The target is an FHA domain-containing protein from Solirubrobacterales, or possibly one domain of it: MRDPRILDTPTDLKRRLEAERRGVPFVCFRDGEGTQQIIALDPDSDHLSVGRDEGCEVCIGWDERVSRLHARLERSGGSWTVYDGGLSTNGTFLNGERVHGHRVLNDRDQLRFGDTEMSFRDTTQKRSRTVVAGREVDSAAVSPAQRKVLVALCRPYKHHSPFARPASNRDIAGELVLSVESVKSHLRALFAKFDLDDLPQNEKRVRLVEHAFQHGLVRDSEL

The starting design is a 63-residue minibinder: MKKLTLEEVKEILKEVYQELKKNGVDEEKLELLKHIYESVKHDGDTFKSKKEMKQFIKEYLNL

Predicted starting complex, target first:
Amino acid sequence: MRDPRILDTPTDLKRRLEAERRGVPFVCFRDGEGTQQIIALDPDSDHLSVGRDEGCEVCIGWDERVSRLHARLERSGGSWTVYDGGLSTNGTFLNGERVHGHRVLNDRDQLRFGDTEMSFRDTTQKRSRTVVAGREVDSAAVSPAQRKVLVALCRPYKHHSPFARPASNRDIAGELVLSVESVKSHLRALFAKFDLDDLPQNEKRVRLVEHAFQHGLVRDSEL
Amino acid sequence: MKKLTLEEVKEILKEVYQELKKNGVDEEKLELLKHIYESVKHDGDTFKSKKEMKQFIKEYLNL
Repeated sequence: MRDPRILDTPTDLKRRLEAERRGVPFVCFRDGEGTQQIIALDPDSDHLSVGRDEGCEVCIGWDERVSRLHARLERSGGSWTVYDGGLSTNGTFLNGERVHGHRVLNDRDQLRFGDTEMSFRDTTQKRSRTVVAGREVDSAAVSPAQRKVLVALCRPYKHHSPFARPASNRDIAGELVLSVESVKSHLRALFAKFDLDDLPQNEKRVRLVEHAFQHGLVRDSEL
Repeated sequence: MKKLTLEEVKEILKEVYQELKKNGVDEEKLELLKHIYESVKHDGDTFKSKKEMKQFIKEYLNL
């Protein structure tokens, strides 16, 4: 949505400040009349639908580029995610990057559905950080070499085909100028790092791709 | 037409914080001002003038 006439007012700021002080994650966006809308993501709710349909919890009824059922906001493991695994026609964007399936939301992340921009706020980071402190280390521990393998693994998803599959070891090896054995070694380390070893081999690759997109380890602009 | 930039807003908030602290305003209100500072740094074009911003702060803090 491009409307340079829609600007924050002191009243808009006050309402956001009050929402922040309540300590519940929320989304904030402008409706078709330019009015600020704040929708709390109540901890007792585990999902909210996003779409043009009036039955959606987050209704973007004015935006014709938004699908009737465009995306879902879902709570998982103490975090909120946005899900668009093919629901929308025009895609869902997180911080300018197209969402591939599930994507974890962090405080101040910017979402776009059609032409409508939406801010995600979660001022509960201190409480969440305490509970998941060990998880942050796991996400940050991907080496540059492992990142290159992850990007190559995800390359077939560039064109958003519903039939896309993870790249083969041979394709990864060719792209990165590595031996197939080196690629296998990197993938084994990644499977172990993300606790995927107990899955069937073909599921390990798919789950690794999902994880990489979900946590922003691989962005659409890198494909 | 002209709105305060984020940088101008943040400087005014710092100025107001120091003034209120010097004048003995209670800590609860000073903490609310810190909250405004942290929140507004991502919404910097809210206020048209320093006068409008100071009035908002006075009303929000109930001064």

The site lies mostly along the target's helical N-terminal region. It offers nonpolar side chains in Pro10, Leu13 and Leu17, a short loop at Asp8 and Thr9, and charged neighbors including Lys14, Arg16, Glu20 and Arg21. The target's Arg108 and Arg121 sit on nearby strands.

All structures and binding effects here are inferred by computation, and none has been observed in an experiment. Mutations are always in the binder, and each mutant is built on and compared with the incumbent, the best design so far.

The first mutant is Asp43Glu/Phe56Ile, changing the binder's second and third helices. The model cannot place the starting design reliably, so neither old residue has known contacts. The mutant ranks lower. It has no reliable placement either, leaving no contacts to explain what the longer acid or the lost ring does.

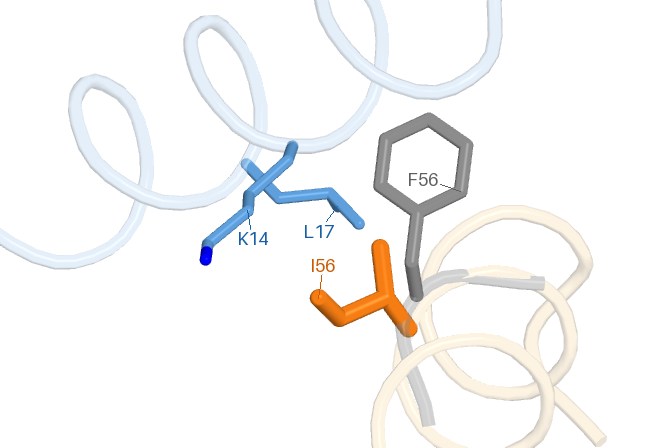
Phe56Ile near the target's Lys14 and Leu17, with the old side chain in gray, the new one in orange and target residues in blue. These views use one predicted model apiece and draw its polar contacts as dashes; the text goes by what most predictions agree on, which may be fewer bonds.

Lys14Glu/His35Gln, again made on the unplaced starting design, reverses a charge in the first helix and puts an amide in the second. It is predicted to improve binding and becomes the incumbent. Gln35 hydrogen-bonds to the target's Glu20 and to the backbone of its Leu17, while resting against Leu17 and Arg21. An amide can both donate and accept hydrogen bonds, which plausibly suits this partly polar spot. Glu14 makes no lasting contact, though an indirect contribution remains possible.

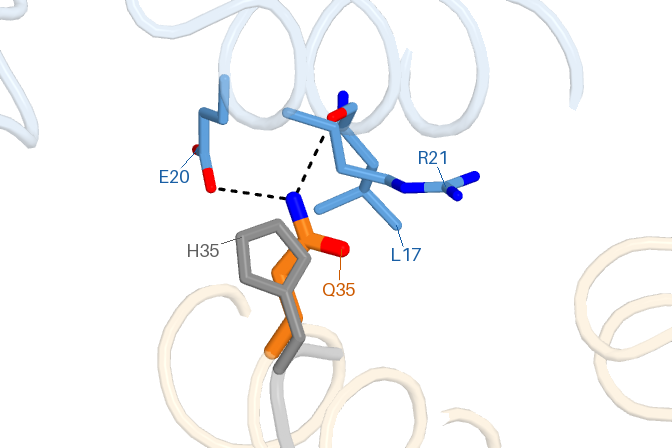
His35Gln with the target's Leu17, Glu20 and Arg21.

Glu38Asp/Ser39Glu changes neighbors in the second helix. Glu38 only grazes the target's Arg108, and Ser39 is in faint contact with its Leu13, Arg16 and Leu17. This mutant ranks higher and takes over as incumbent. Glu39 lies along the target's Leu13, Leu17 and Glu20 and forms salt bridges with Arg16, Arg108 and Arg121, while Asp38 makes a backbone hydrogen bond with Arg108. Reaching that arginine cluster probably outweighs having the like charge of the target's Glu20 close by.

The binder also shifts, bringing its Thr46 against the target's Asp8, Thr9 and Pro10. Its Glu28, Asp43 and Asp45 give up salt bridges to the target's Arg21, Arg108 and Arg16, respectively.

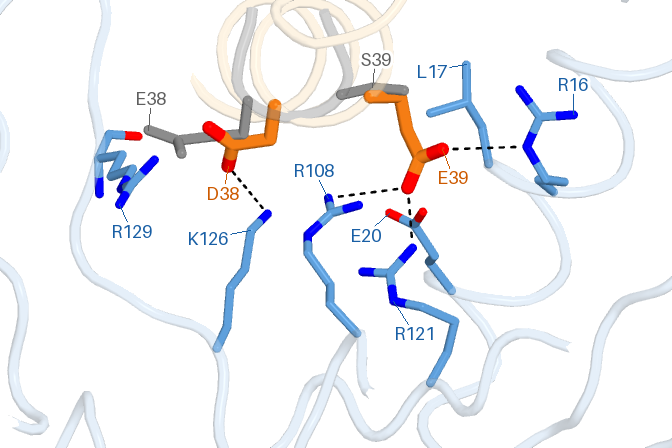
Glu38Asp/Ser39Glu with the target's Arg16, Leu17, Glu20, Arg108 and Arg121.

In Leu13Trp/Leu32Gly, the binder's Leu13 has no regular partner on the target, while its Leu32 leans on the target's Arg21. By the model, the mutant is far less likely to bind, and it cannot be placed with confidence. Glycine tends to loosen a helix and tryptophan could crowd the binder's fold, so either might be responsible.

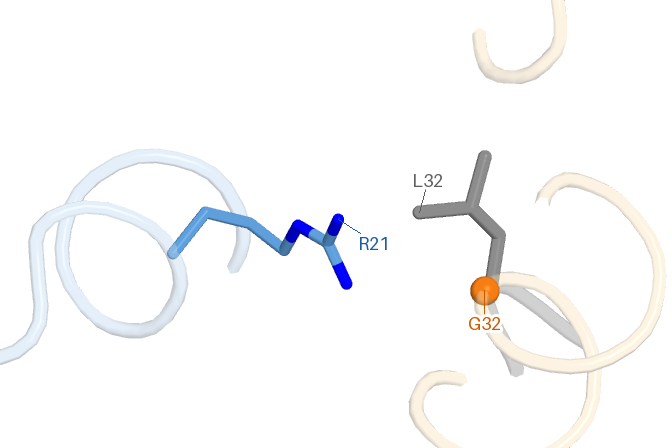
Leu32Gly beside the target's Arg21.

Tyr17Phe/Glu39Arg takes the hydroxyl off a tyrosine that makes no stable target contact and reverses the charge facing the target's Arg16, Arg108 and Arg121. It ranks much lower, with no dependable docked structure. Repulsion among arginines is the natural suspect, although Tyr17Phe is not tested alone.

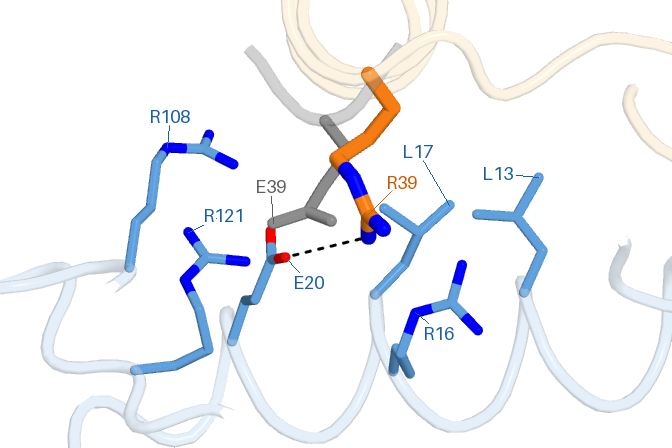
Glu39Arg among the target's Leu13, Arg16, Leu17, Glu20, Arg108 and Arg121.

Next is Leu6Phe/Asp45Pro. Leu6, in the first helix, has no consistent target contact, and Asp45, in the loop after the second helix, sits against the target's Leu7. The pair is computed to be strongly favorable and becomes the incumbent. Yet Phe6 stays off the interface, and Pro45 merely brushes the target's Arg5 and Asp8.

The new interactions appear elsewhere as the binder resettles. Its Lys3 hydrogen-bonds to the backbone of the target's Asp8, its His42 hydrogen-bonds to Arg108, and its Asp43 pairs with Arg16. Its Glu39 no longer presses against the target's Glu20. Proline may stiffen the loop in a useful shape, or phenylalanine may adjust the fold, but their effects cannot be separated.

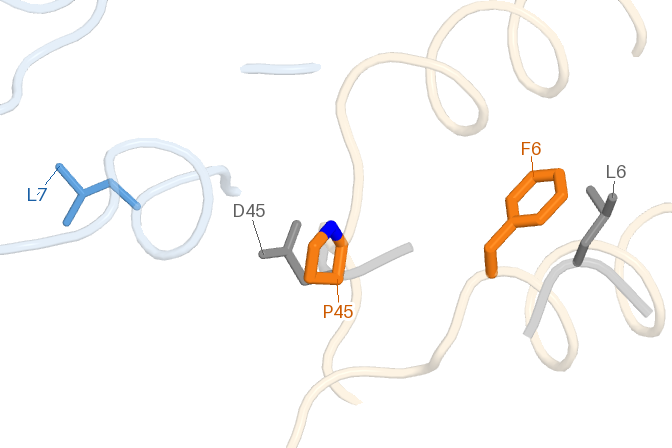
Leu6Phe/Asp45Pro with the target's Leu7.

Lys34Ile/Tyr37Phe makes two second-helix positions more hydrophobic, neither of them in steady contact with the target. It is predicted to impair binding, so the incumbent stays. Ile34 and the binder's Tyr17 now meet the target's Pro162, while Phe37 and the binder's Leu13 meet its Phe163. These added contacts lie outside the main site and do not explain the decline.

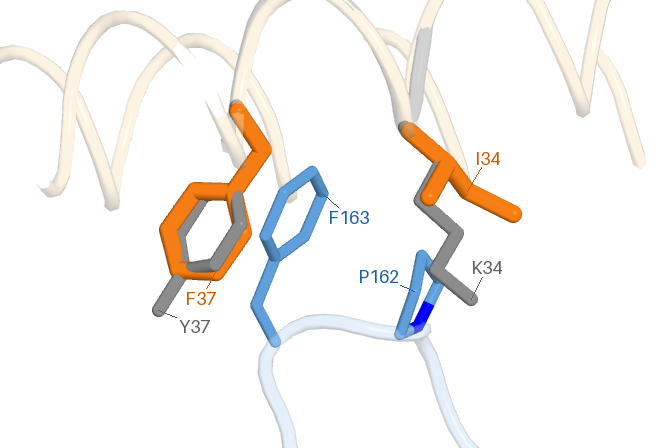
Lys34Ile/Tyr37Phe with the target's Pro162 and Phe163.

Leu32Ala/Asp43Ser shortens the leucine touching the target's Arg21 and removes the acid paired with its Arg16. The ranking is about the same, and the incumbent is kept. Ala32 now only skims Arg21, and Ser43 only skims the target's Asp8 and Arg16. Both original contacts appear dispensable, although new ones from the binder's Glu14, Tyr17 and Tyr37 to the target's Ser161–Phe163 stretch could mask a cost.

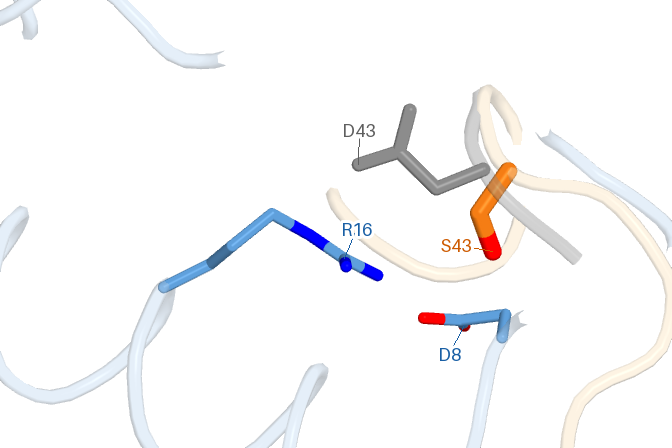
Asp43Ser near the target's Asp8 and Arg16.

In Ile36Trp/Phe56Met, Ile36 is just within reach of the target's Leu17, while Phe56 spreads across its Pro10, Leu13, Lys14 and Leu17. The mutations are computed to be very unfavorable, and the model finds no convincing arrangement. Flexible methionine may cover that nonpolar patch less well than a flat ring, and tryptophan may be too bulky for its position.

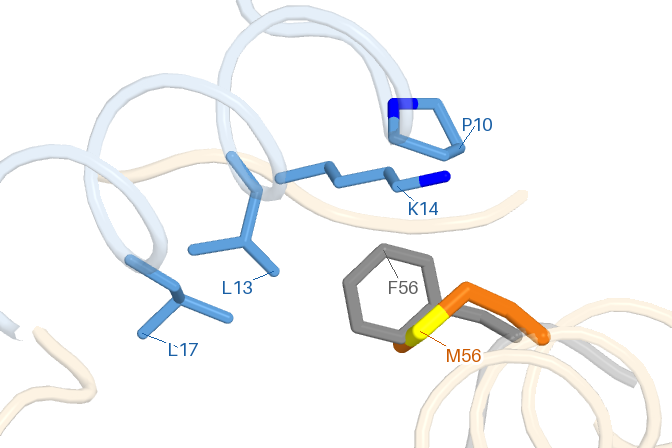
Phe56Met over the target's Pro10, Leu13, Lys14 and Leu17.

Leu32Met/Tyr60Lys replaces residues that rest on the target's Arg21 and Leu17, respectively. The mutant ranks far lower and loses its defined placement. Since position 32 has already accepted alanine, suspicion falls more on Lys60, which would bring a positive charge to a leucine flanked by the target's Lys14 and Arg21.

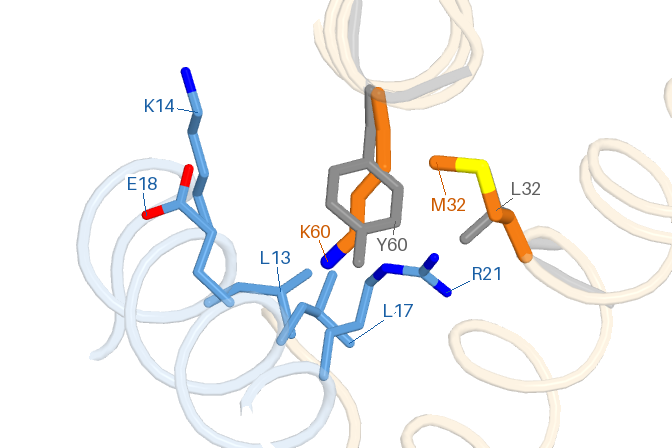
Leu32Met/Tyr60Lys with the target's Leu13, Lys14, Leu17, Glu18 and Arg21.

Pro45Ala/Phe47Met alters the loop, where Pro45 lightly touches the target's Arg5 and Asp8 and Phe47 covers its Pro10 and Leu13. This is predicted to impair binding substantially. Ala45 has no persistent contact, and Met47 keeps only Pro10. The binder's Lys3 and Thr46 also lose their hydrogen bonds to the target's Asp8, and Thr46 leaves Thr9. A looser loop, a smaller nonpolar surface or both could account for this.

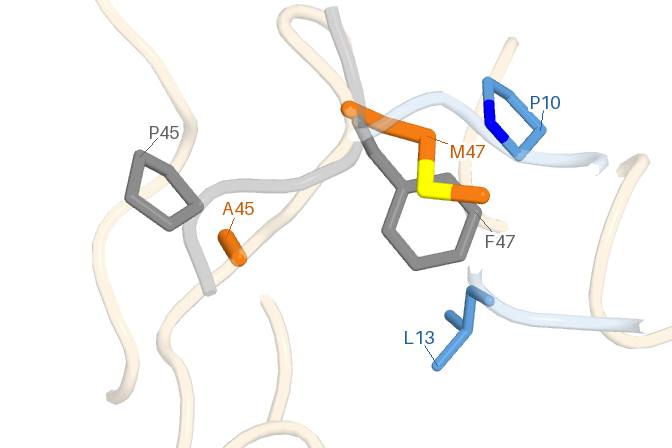
Pro45Ala/Phe47Met with the target's Pro10 and Leu13.

Glu28Asp/Thr46Ile shortens an acid that is now off the interface and replaces a threonine that hydrogen-bonds to the target's Asp8 while nestling against Asp8, Thr9, Pro10 and Leu13. Predicted binding is essentially unchanged, and the incumbent remains. Asp28 stays out of contact, and Ile46 touches the same residues as threonine without the hydrogen bond. Both side chains branch at the beta carbon, so shape may matter more here than the hydroxyl.

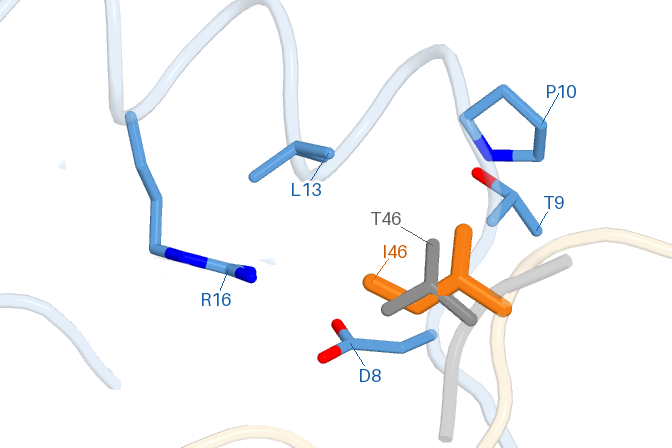
Thr46Ile with the target's Asp8, Thr9, Pro10, Leu13 and Arg16.

Pro45Arg/Phe47Glu puts charges in place of the proline near the target's Arg5 and Asp8 and the ring on its Pro10 and Leu13. The model finds this mutant much less likely to bind and cannot settle on a position for it. A carboxylate is a poor match for a nonpolar patch, and losing proline may again relax the loop.

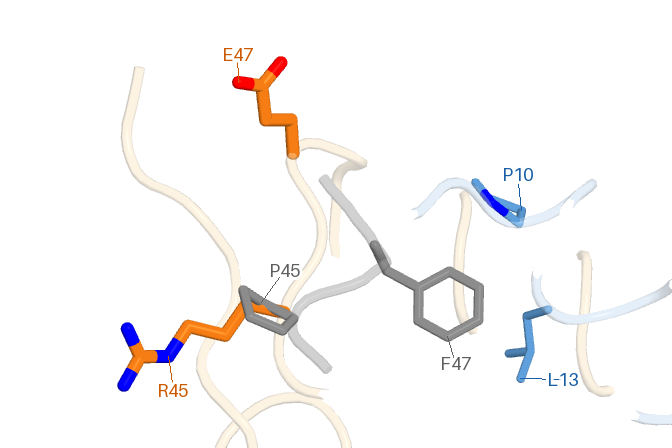
Pro45Arg/Phe47Glu by the target's Pro10 and Leu13.

Glu52Ala/Tyr60Phe trims two third-helix residues, Glu52 from against the target's Pro10 and Tyr60 from against its Leu17. It ranks far lower, and the docking becomes uncertain. Alanine may be too short to reach Pro10, but the missing tyrosine hydroxyl could also play a part.

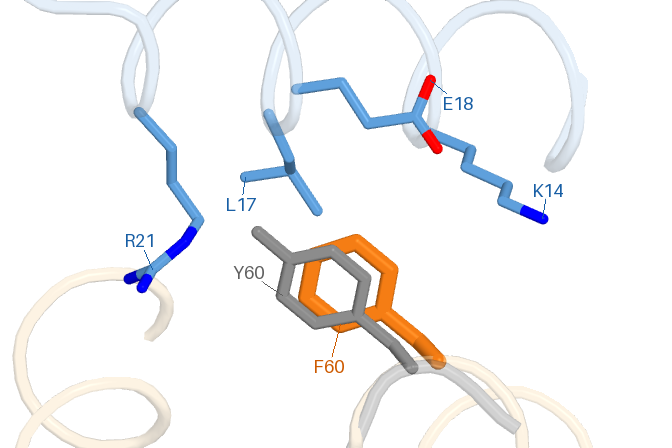
Tyr60Phe near the target's Lys14, Leu17, Glu18 and Arg21.

Lys3Leu/Tyr60Phe repeats that change over the target's Leu17 and replaces the lysine that hydrogen-bonds to the backbone of its Ile6 and Asp8. The result is computed to be highly unfavorable. Phe60 still contacts Leu17, but Leu3 has no firm hold on the target. The binder's Thr46 loses its hydrogen bond to Asp8, its Glu52 leaves Pro10, and its Glu39 moves against the target's Glu20. Lys3 may therefore anchor this end of the interface, though Phe60 is common to both of these mutants and cannot be cleared.

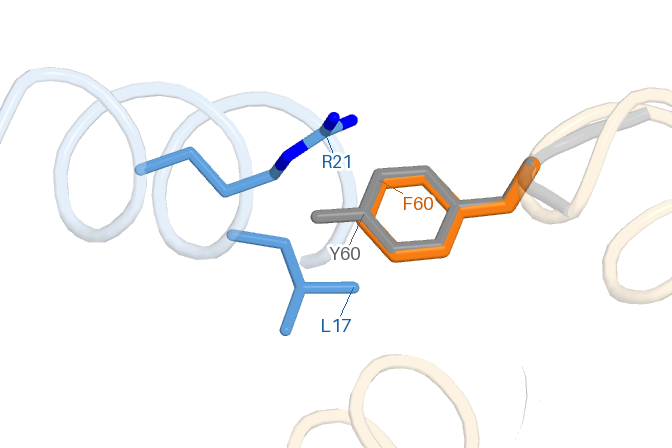
Tyr60Phe with the target's Leu17 and Arg21.

Pro45Trp/Phe56Asp swaps out the proline bordering the target's Arg5 and Asp8 and the ring spanning its Pro10, Leu13, Lys14 and Leu17. The ranking falls sharply, and no trustworthy complex emerges. Burying a short acid against that largely nonpolar surface is probably costly, and tryptophan may also disturb the loop.

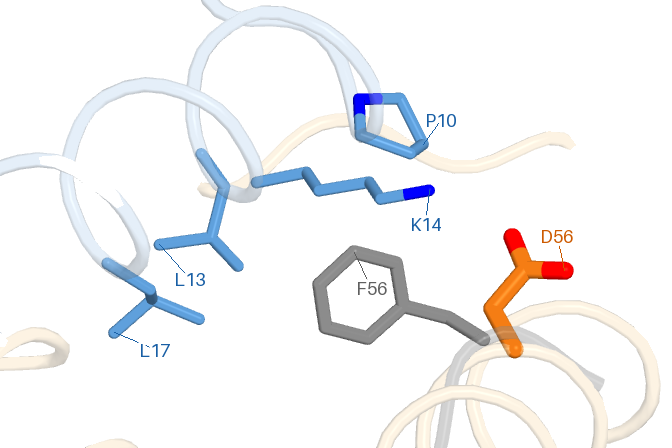
Phe56Asp facing the target's Pro10, Leu13, Lys14 and Leu17.

Gln35Asn/Tyr60Met shortens the amide that hydrogen-bonds to the target's Glu20 and Leu17 backbone, and replaces the tyrosine on Leu17. The mutant ranks about level with the incumbent, which is retained. Asn35 makes only glancing contact with those residues, while Met60 lies against the target's Lys14 as well as Leu17. The binder's Leu32 leaves the target's Arg21, and its Glu39 trades contact with Leu17 for Glu20. Neither the glutamine's hydrogen bonds nor the tyrosine's hydroxyl seems essential, though the two mutations may offset each other.

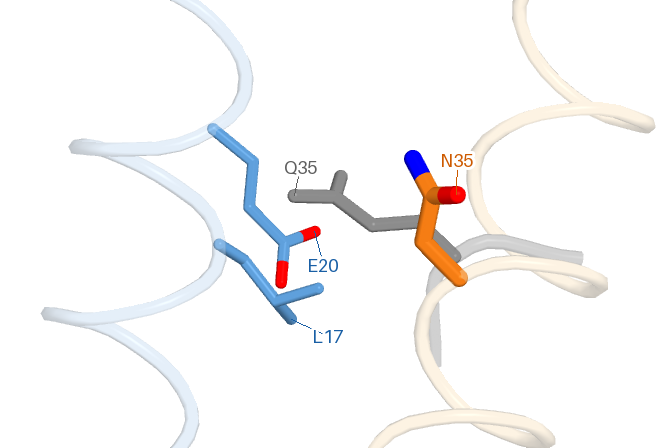
Gln35Asn with the target's Leu17 and Glu20.

The best design overall carries Leu6Phe/Lys14Glu/His35Gln/Glu38Asp/Ser39Glu/Asp45Pro. It ranks far higher than the start and has a confidently predicted interface: MKKLTFEEVKEILEEVYQELKKNGVDEEKLELLKQIYDEVKHDGPTFKSKKEMKQFIKEYLNL

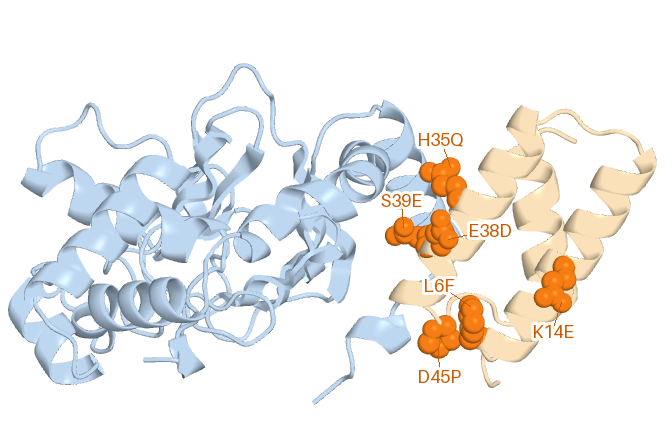
The final complex, with the target in pale blue, the binder in pale orange and side chains that differ from the start as orange spheres.

Because mutations come in pairs, single-position preferences remain inferences. The predictions favor nonpolar cover over the target's Pro10, Leu13 and Leu17, supplied by the binder's Phe47 and Phe56, with Tyr or Met at position 60. They also favor glutamate at binder position 39, facing the target's Arg16, Arg108 and Arg121, with Asp38 and His42 alongside Arg108. Near the target's Ile6 to Pro10, the preferred arrangement has Lys3 bonding to backbone, Pro45 in the loop, a branched Thr or Ile at 46, and Glu52 against Pro10.

Binder positions 28, 32, 35 and 43 appear to allow some shorter side chains. The predictions argue against a positive charge at 39 or 60, acids or methionine in place of the rings at 47 and 56, and probably phenylalanine at 60. They also give no reason to add hydrophobic side chains just to gain contacts outside the main site.